Interviewer: This site on a Pseudomonadota excisionase mixes charged side chains with exposed hydrophobic ones, largely on helices. How does a nanobody cover the greasy parts without burying a charge unpaired?

The target: MDDCDMRARVARQTNPFLTMKQAAFHLGLSLRSFQRLQAAGTGPRGRRHGRSWRFHIDDIEAWSRDSGTGGDHD

The starting nanobody: QVQLVESGGGLVQAGGSLRLSCAASRRNIIIYSMAWFRQAPGKEREFVAKIEWDSGTTTYGDSVKGRFTISRDKGKNTVYLQMDSLKPEDTAVYYCAALYIDSSSSSREYTLYWGQGTQVTVSS

This is the structural model for those sequences.
């Protein structure tokens, strides 16, 4: 089993929900900038898990593409 | 937890170049992405650059596009930031950060870890 197969398997077994700090990091934003997006209702969807917010990594990536932040790649 | 060892900071004149390095020292982690952020005194922490570990896809902050290049060496678990055409406005503490999975942990969670930072000072 090579490194690519092991990394993919580990990723599939990993909880796909990020904390708010991790979501901000994943988007290349400071936590404060991410919080401003959430307060304005313009950021990625989140889900309440107990007393904290969680963000599915696929939803964050989809939001990034749809919002035009991914335009930096093009 | 991972140890992130940053190096390469220092004093340079405007128009000059520096190369920052950041090595992740643990063997039992799966790095998802690594990034550089910076913070000048009295300012908010600002995104500089990010690289996705497997794909090599890069993302840059608007203020550094065209001047900075992020790269990685997967074999050394090391990320680099080549900073060219430096301006006094680039003066800040530069932080390396990693989003990773501890592959030895029974609880498979993403972990975000920040380095201690390295000072970059660009004089006019």
């Amino acid at each position: 089993m090579d490194d690519c197969d092991m990394r993919a398997r580990v990723a599939r077994q990993t909880n796909p929900f990020l904390t708010m700090k991790q979501a901000a990091f994943h988007l290349g934003l400071s936590l404060r900038s991410f919080q401003r997006l959430q307060a304005a209702g313009t950021g990625p969807r989140g889900r309440r898990h107990g007393r904290s917010w969680r963000f599915h990594i696929d939803d964050i990536e989809a939001w990034s593409r749809d919002s035009g932040t991914g335009g930096d790649h093009d | 937890q991972v140890q992130l060892v940053e190096s390469g900071g220092g004093l340079v004149q405007a128009g000059g170049s520096l190369r920052l390095s950041c090595a992740a020292s643990r063997r039992n982690i799966i790095i998802y992405s690594m990034a550089w952020f910076r913070q000048a005194p009295g300012k908010e922490r600002e995104f500089v650059a990010k690289i996705e570990w497997d794909s090599g896809t890069t993302t840059y902050g608007d203020s550094v596009k065209g001047r900075f290049t992020i790269s990685r060496d997967k074999g050394k678990n090391t990320v680099y930031l080549q900073m060219d055409s430096l301006k006094p406005e680039d003066t800040a503490v530069y932080y390396c950060a990693a989003l990773y999975i501890d592959s030895s942990s029974s609880s498979r969670e993403y972990t975000l870890y920040w380095g201690q930072g390295t000072q970059v000072t660009v004089s006019s």

Designer: Structures and outcomes here are all computed predictions, not measurements. Numbering is sequential along each chain, not by an antibody scheme. Every change is in the nanobody, and each step is compared with the parent sequence, the best so far.

Interviewer: What does Y110W do in CDR3?

Designer: Computed binding goes down. Tyrosine rests against the target's T14, L18 and I57. Tryptophan keeps L18, reaches R12 and hydrogen-bonds to the N15 backbone, but the nanobody's I31 and D54 lose their bonds to target R7. In this setting, the losses may outweigh the gains.

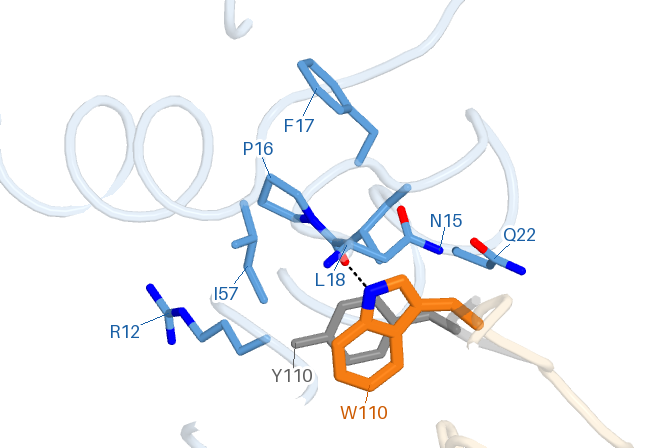
Y110W beside the target's N15 and L18, with the old side chain gray, the new one orange and target residues blue. Each close-up shows one of several predicted models, with close polar atoms joined by dashes; the text follows the consensus of the predictions, so the two can differ.

Interviewer: And Y32W, T57V and A97S, one in each CDR?

Designer: They rank far worse, with no reliable complex predicted. Only A97 has a steady partner in the parent sequence, target F25. A polar serine may suit that ring poorly, but no change is isolated.

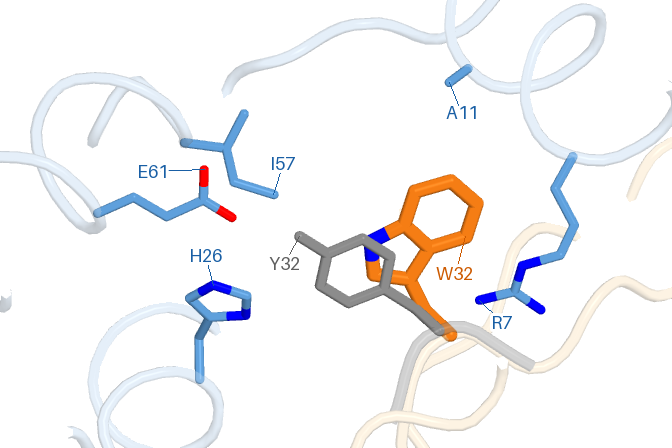
Y32W near target R7, A11 and H26.

Interviewer: What about L99F in CDR3?

Designer: Predicted binding is essentially unchanged. Both side chains lie against the target's Q22 and F25. Phenylalanine adds L18, while the nanobody's L112 loses target K21. Either hydrophobic shape seems acceptable.

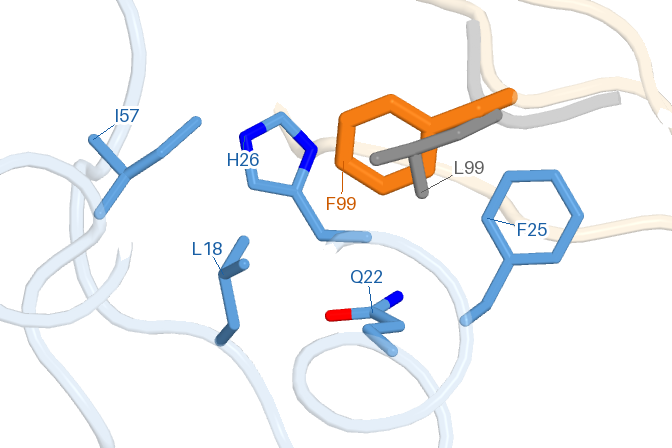
L99F near target L18, Q22 and F25.

Interviewer: Take A35W in CDR1, T59L in CDR2 and L112Y in CDR3.

Designer: The rank is about the same, though the nanobody docks differently. W35 trades the target's F25 for H26, I57 and E61, L59 finds target D74, and Y112 hydrogen-bonds to H26. These new contacts bring no net advantage, so the parent sequence stays.

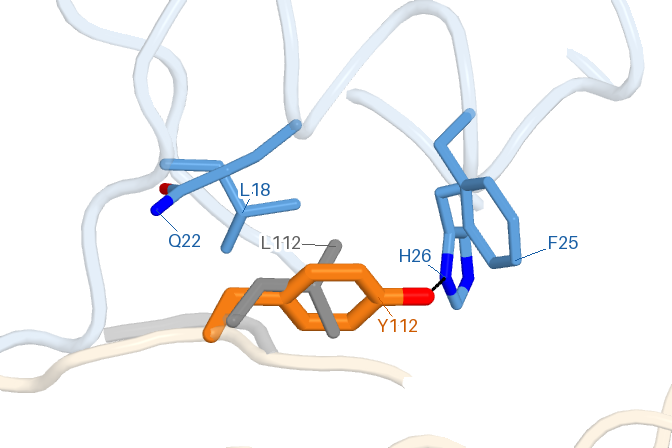
L112Y near target Q22, F25 and H26, with the old binder laid onto the new pose.

Interviewer: Suppose D54S in CDR2 joins R108P and Y110W in CDR3?

Designer: Predicted binding is improved, and all three carry forward. Position 54 exchanges a salt bridge with target R7 for a hydrogen bond to D5. Proline stiffens the loop and retains a backbone bond to target N15, while W110 spans R12, L18 and I57. The nanobody's Y32 also bonds to target R12, and its K74 pairs with D2. Since Y110W alone ranks worse, any value it has depends on its companions.

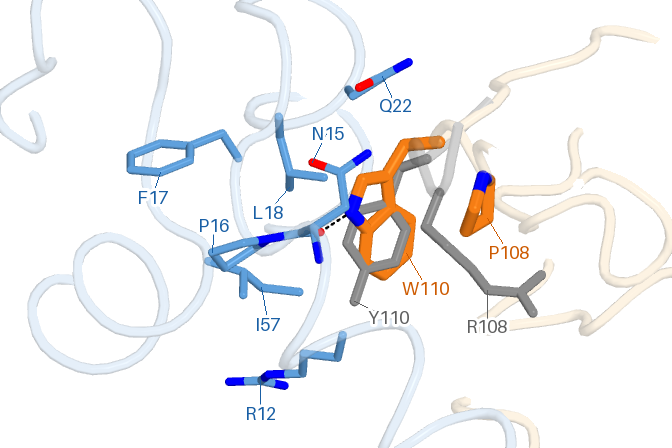
Y110W and R108P near target R12, N15, L18 and I57.

Interviewer: How do A97V, S103F and L112W fare in CDR3?

Designer: Computed binding drops sharply, leaving no trustworthy pose. A97 and L112 normally flank the target's F25, and S103 hydrogen-bonds to its R7. All three grow, so crowding is plausible.

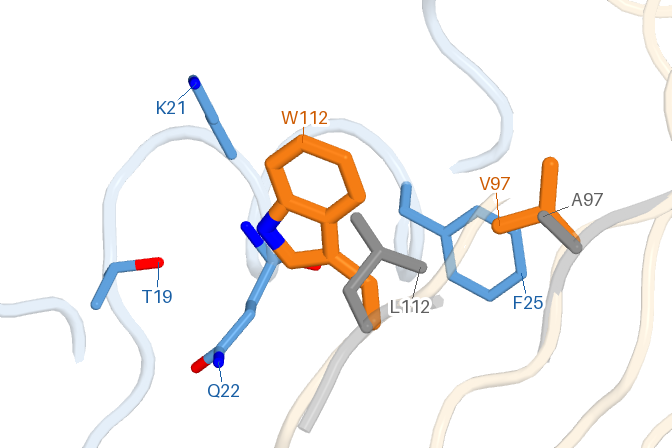
L112W and A97V near target K21 and F25, laid onto the earlier pose.

Interviewer: And S103E, W110M and L112I in that loop?

Designer: This step ranks worse. The pose shifts, E103 forms a salt bridge with target R7, and I112 keeps leucine's partners. Methionine, however, loses the target's R12, I57 and the N15 backbone bond. A flexible chain may replace the broad indole poorly.

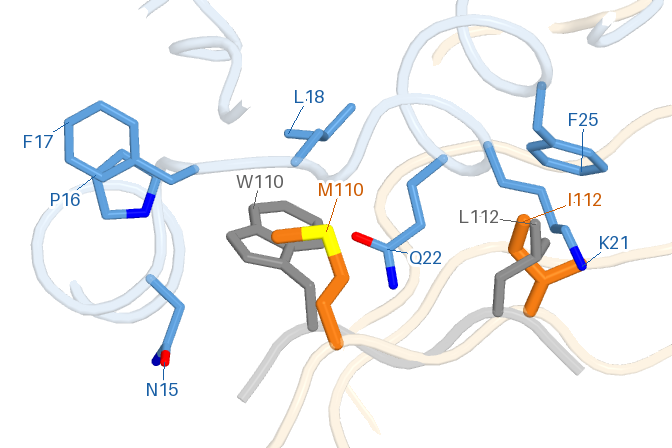
W110M and L112I near target N15, L18 and F25.

Interviewer: What follows from S54N, with I101A and S103D in CDR3?

Designer: Predicted binding is greatly reduced. D103 pairs with target R7, but N54 loses the hydrogen bond to D5, and A101 no longer reaches A11. The added salt bridge apparently cannot compensate.

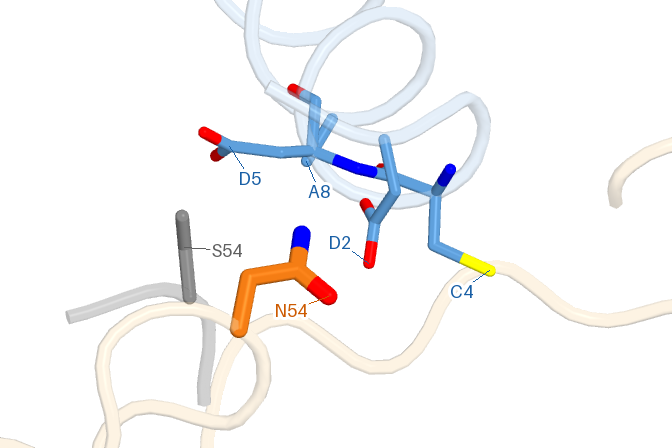
S54N near target D2 and D5.

Interviewer: Consider I30V in CDR1, with I101D and T111Y in CDR3.

Designer: They rank much worse, and no dependable complex emerges. In the parent sequence, I30 covers the target's R7 and A8, I101 covers A11, and T111 only grazes Q22. A carboxylate against alanine's methyl group could be costly, though the blame cannot be assigned.

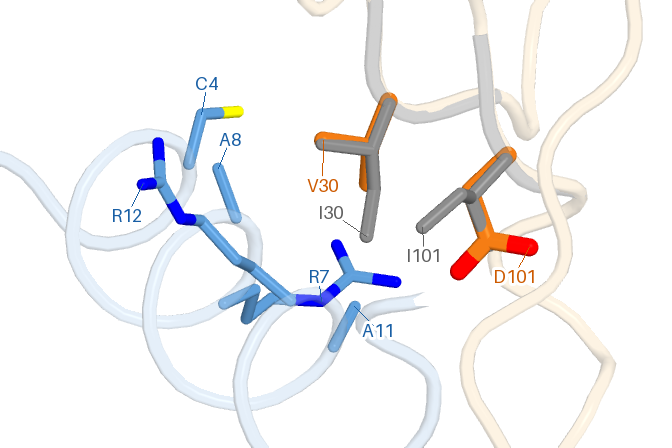
I30V and I101D near target R7, A8 and A11, laid onto the earlier pose.

Interviewer: What about A97I by itself?

Designer: Computed binding goes down. Isoleucine still touches target F25, and the nanobody's K50 now does too, but its Y32 loses target H26. The branched side chain may nudge the interface out of its fit.

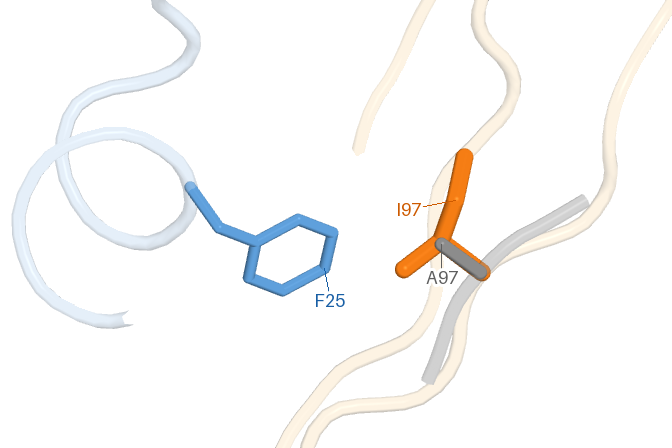
A97I beside target F25.

Interviewer: And T111K in CDR3?

Designer: It ranks better and joins the parent sequence. Lysine, like threonine, only brushes the target's Q22, so the contacts do not explain the gain.

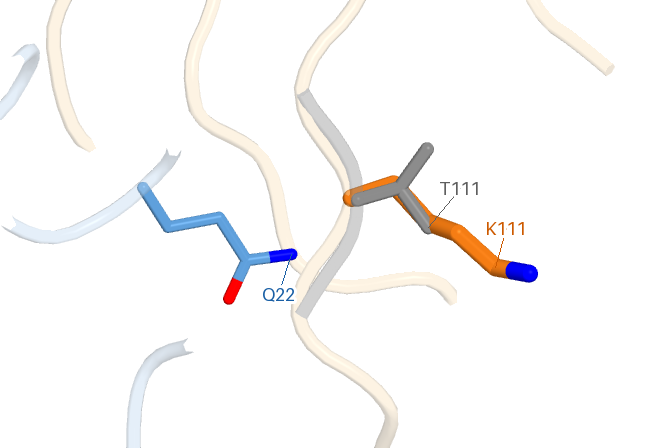
T111K beside target Q22.

Interviewer: What happens with K50T in CDR2?

Designer: Predicted binding is severely reduced, with no credible pose. Lysine lies along target H26 and hydrogen-bonds to its backbone. Threonine is probably too short to reach. Here a single change accounts for the loss.

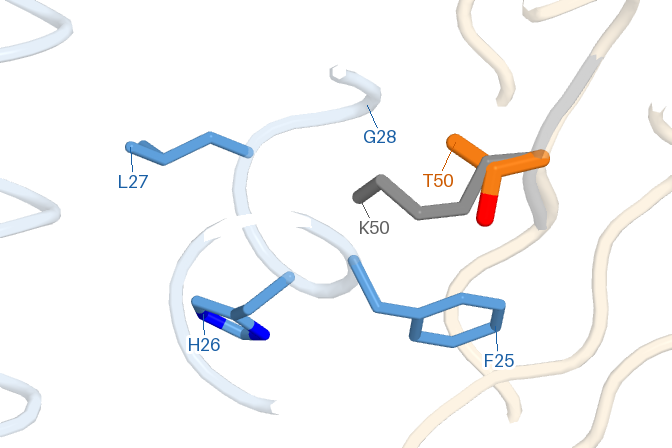
K50T near target H26, laid onto the earlier pose.

Interviewer: How about Y32D and A35V in CDR1, with T59Q?

Designer: Computed binding goes far down, and the docking becomes uncertain. Y32 sits against the target's A8 and H26 and bonds to R12, A35 meets F25, and T59 has no steady partner. Losing the aromatic ring or crowding F25 could each contribute.

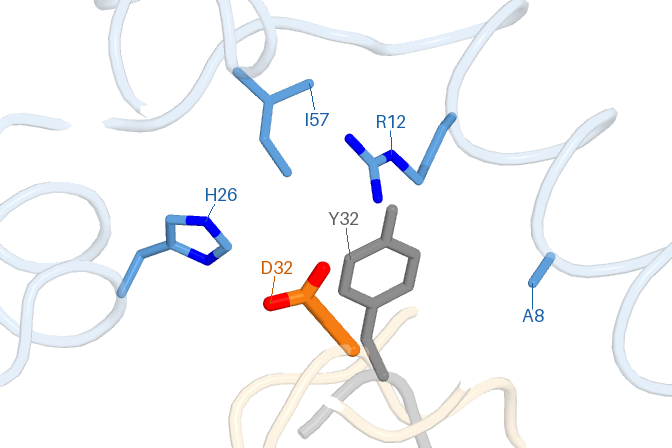
Y32D near target A8, R12 and H26.

Interviewer: And S103L alone?

Designer: Predicted binding stays about level. Serine's hydrogen bond to target R7 gives way to a glancing touch, while the nanobody's I101 gains target A8. That bond looks dispensable, but the parent sequence keeps serine.

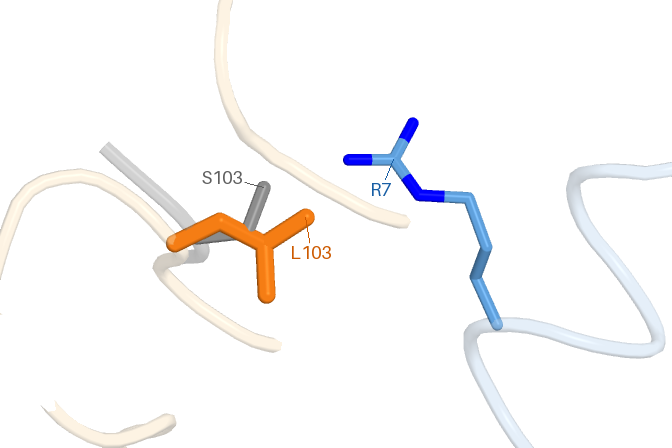
S103L beside target R7.

Interviewer: What of S33L and A35E in CDR1, with S54I?

Designer: The combination ranks far worse and yields no convincing complex. S33 skims the target's F25, A35 rests on it, and S54 bonds to D5. The changes would put charge beside a hydrophobic ring and grease beside an acid, both plausible penalties.

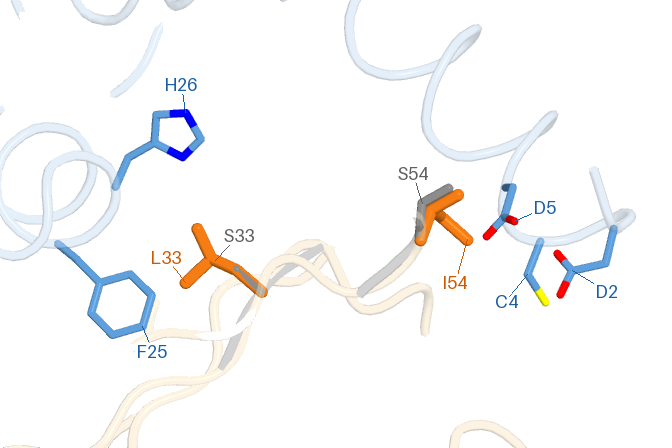
S54I and S33L near target D5 and F25, laid onto the earlier pose.

Interviewer: Now I30V, K50R and S103G?

Designer: Computed binding falls steeply. Arginine preserves the bond to the target's H26 backbone, but the pose shifts. V30 leaves target R7 and A8 for V10, and G103's backbone bonds to R9 instead of R7. The nanobody's Y32 and S54 lose their hydrogen bonds to target R12 and D5, suggesting a poorer fit along that helix.

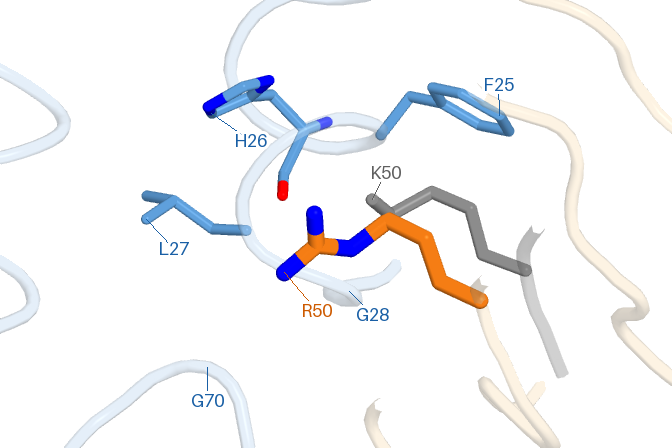
K50R near target F25, H26 and G28.

Interviewer: What does I30F do?

Designer: Predicted binding is reduced. The ring keeps target R7 but swaps A8 for D3. The nanobody's K74 loses its salt bridge to target D5, and its S103 loses the bond to R7. Isoleucine seems to fit this spot better.

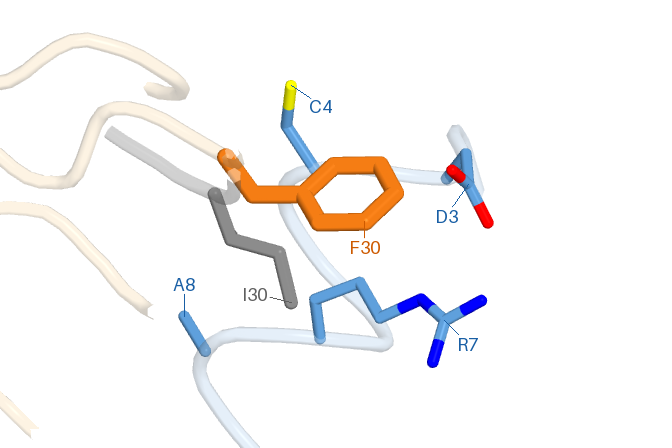
I30F near target D3, R7 and A8.

Interviewer: And K50Y, L99F and L112F together?

Designer: They rank much worse, without a reliable pose. L99 and L112 ordinarily share the target's Q22 and F25. L99F alone is neutral in an earlier parent sequence, so suspicion falls on losing lysine's bond to target H26, or on crowding by the added rings.

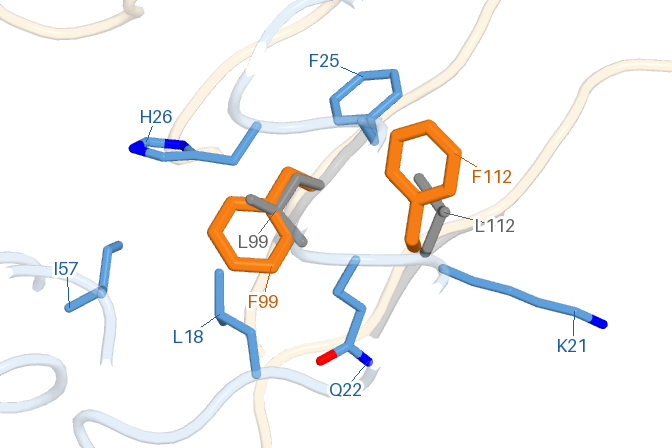
L112F and L99F near target Q22 and F25, laid onto the earlier pose.

Interviewer: What about N28T and I29E in CDR1, with S55N in CDR2?

Designer: Computed binding goes up, and all three are kept. None steadily touches the target, before or after. The nanobody's I101 gains target A8, while its Y32 and K50 lose packing against H26, and its S54 loses the hydrogen bond to D5. The contacts offer no clear explanation.

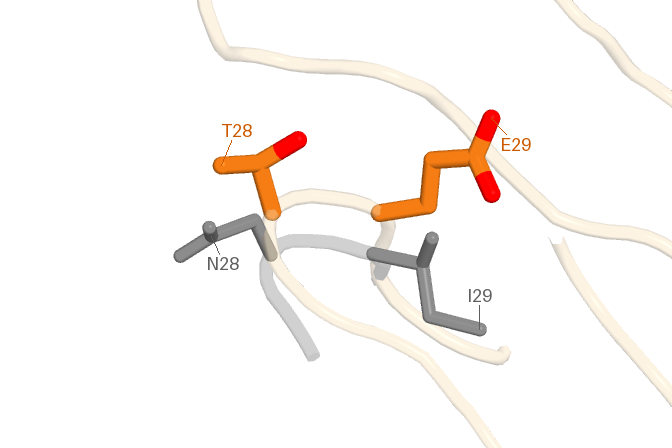
N28T and I29E, with no target residue close enough to draw.

Interviewer: Which design ranks best overall?

Designer: This one, which ranks far better than the start and has a confidently predicted interface. It carries N28T, I29E, D54S, S55N, R108P, Y110W and T111K.

Its sequence: QVQLVESGGGLVQAGGSLRLSCAASRRTEIIYSMAWFRQAPGKEREFVAKIEWSNGTTTYGDSVKGRFTISRDKGKNTVYLQMDSLKPEDTAVYYCAALYIDSSSSSPEWKLYWGQGTQVTVSS

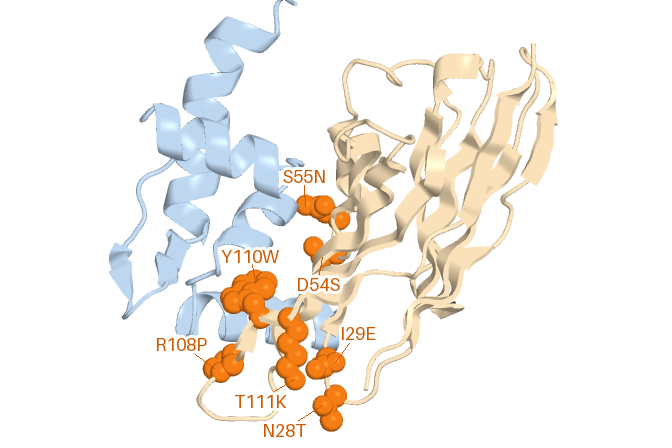
The final complex, target pale blue and binder pale orange, with side chains that differ from the start as orange spheres.

Interviewer: So what does this target want from a binder?

Designer: The predictions favor a hydrophobic cradle around the target's F25: small A35 and A97, with the larger F37, L99 and L112. They favor isoleucines at 30 and 101 over the target's A8 and A11, tyrosine at 32 bonding to R12, and lysine at 50 reaching the H26 backbone. Tryptophan at 110 covers the target's L18 and I57, but is favored only alongside P108 and S54. At the edges, the nanobody's E44 pairs with target R36, and its K74 with D2 and D5.

The predictions argue against shortening K50 or enlarging A97 or I30, and, less firmly, against putting charge at 35 or 101. Acids at 103 form a salt bridge with target R7 without rescuing their designs, so an added contact counts only if the whole interface still fits.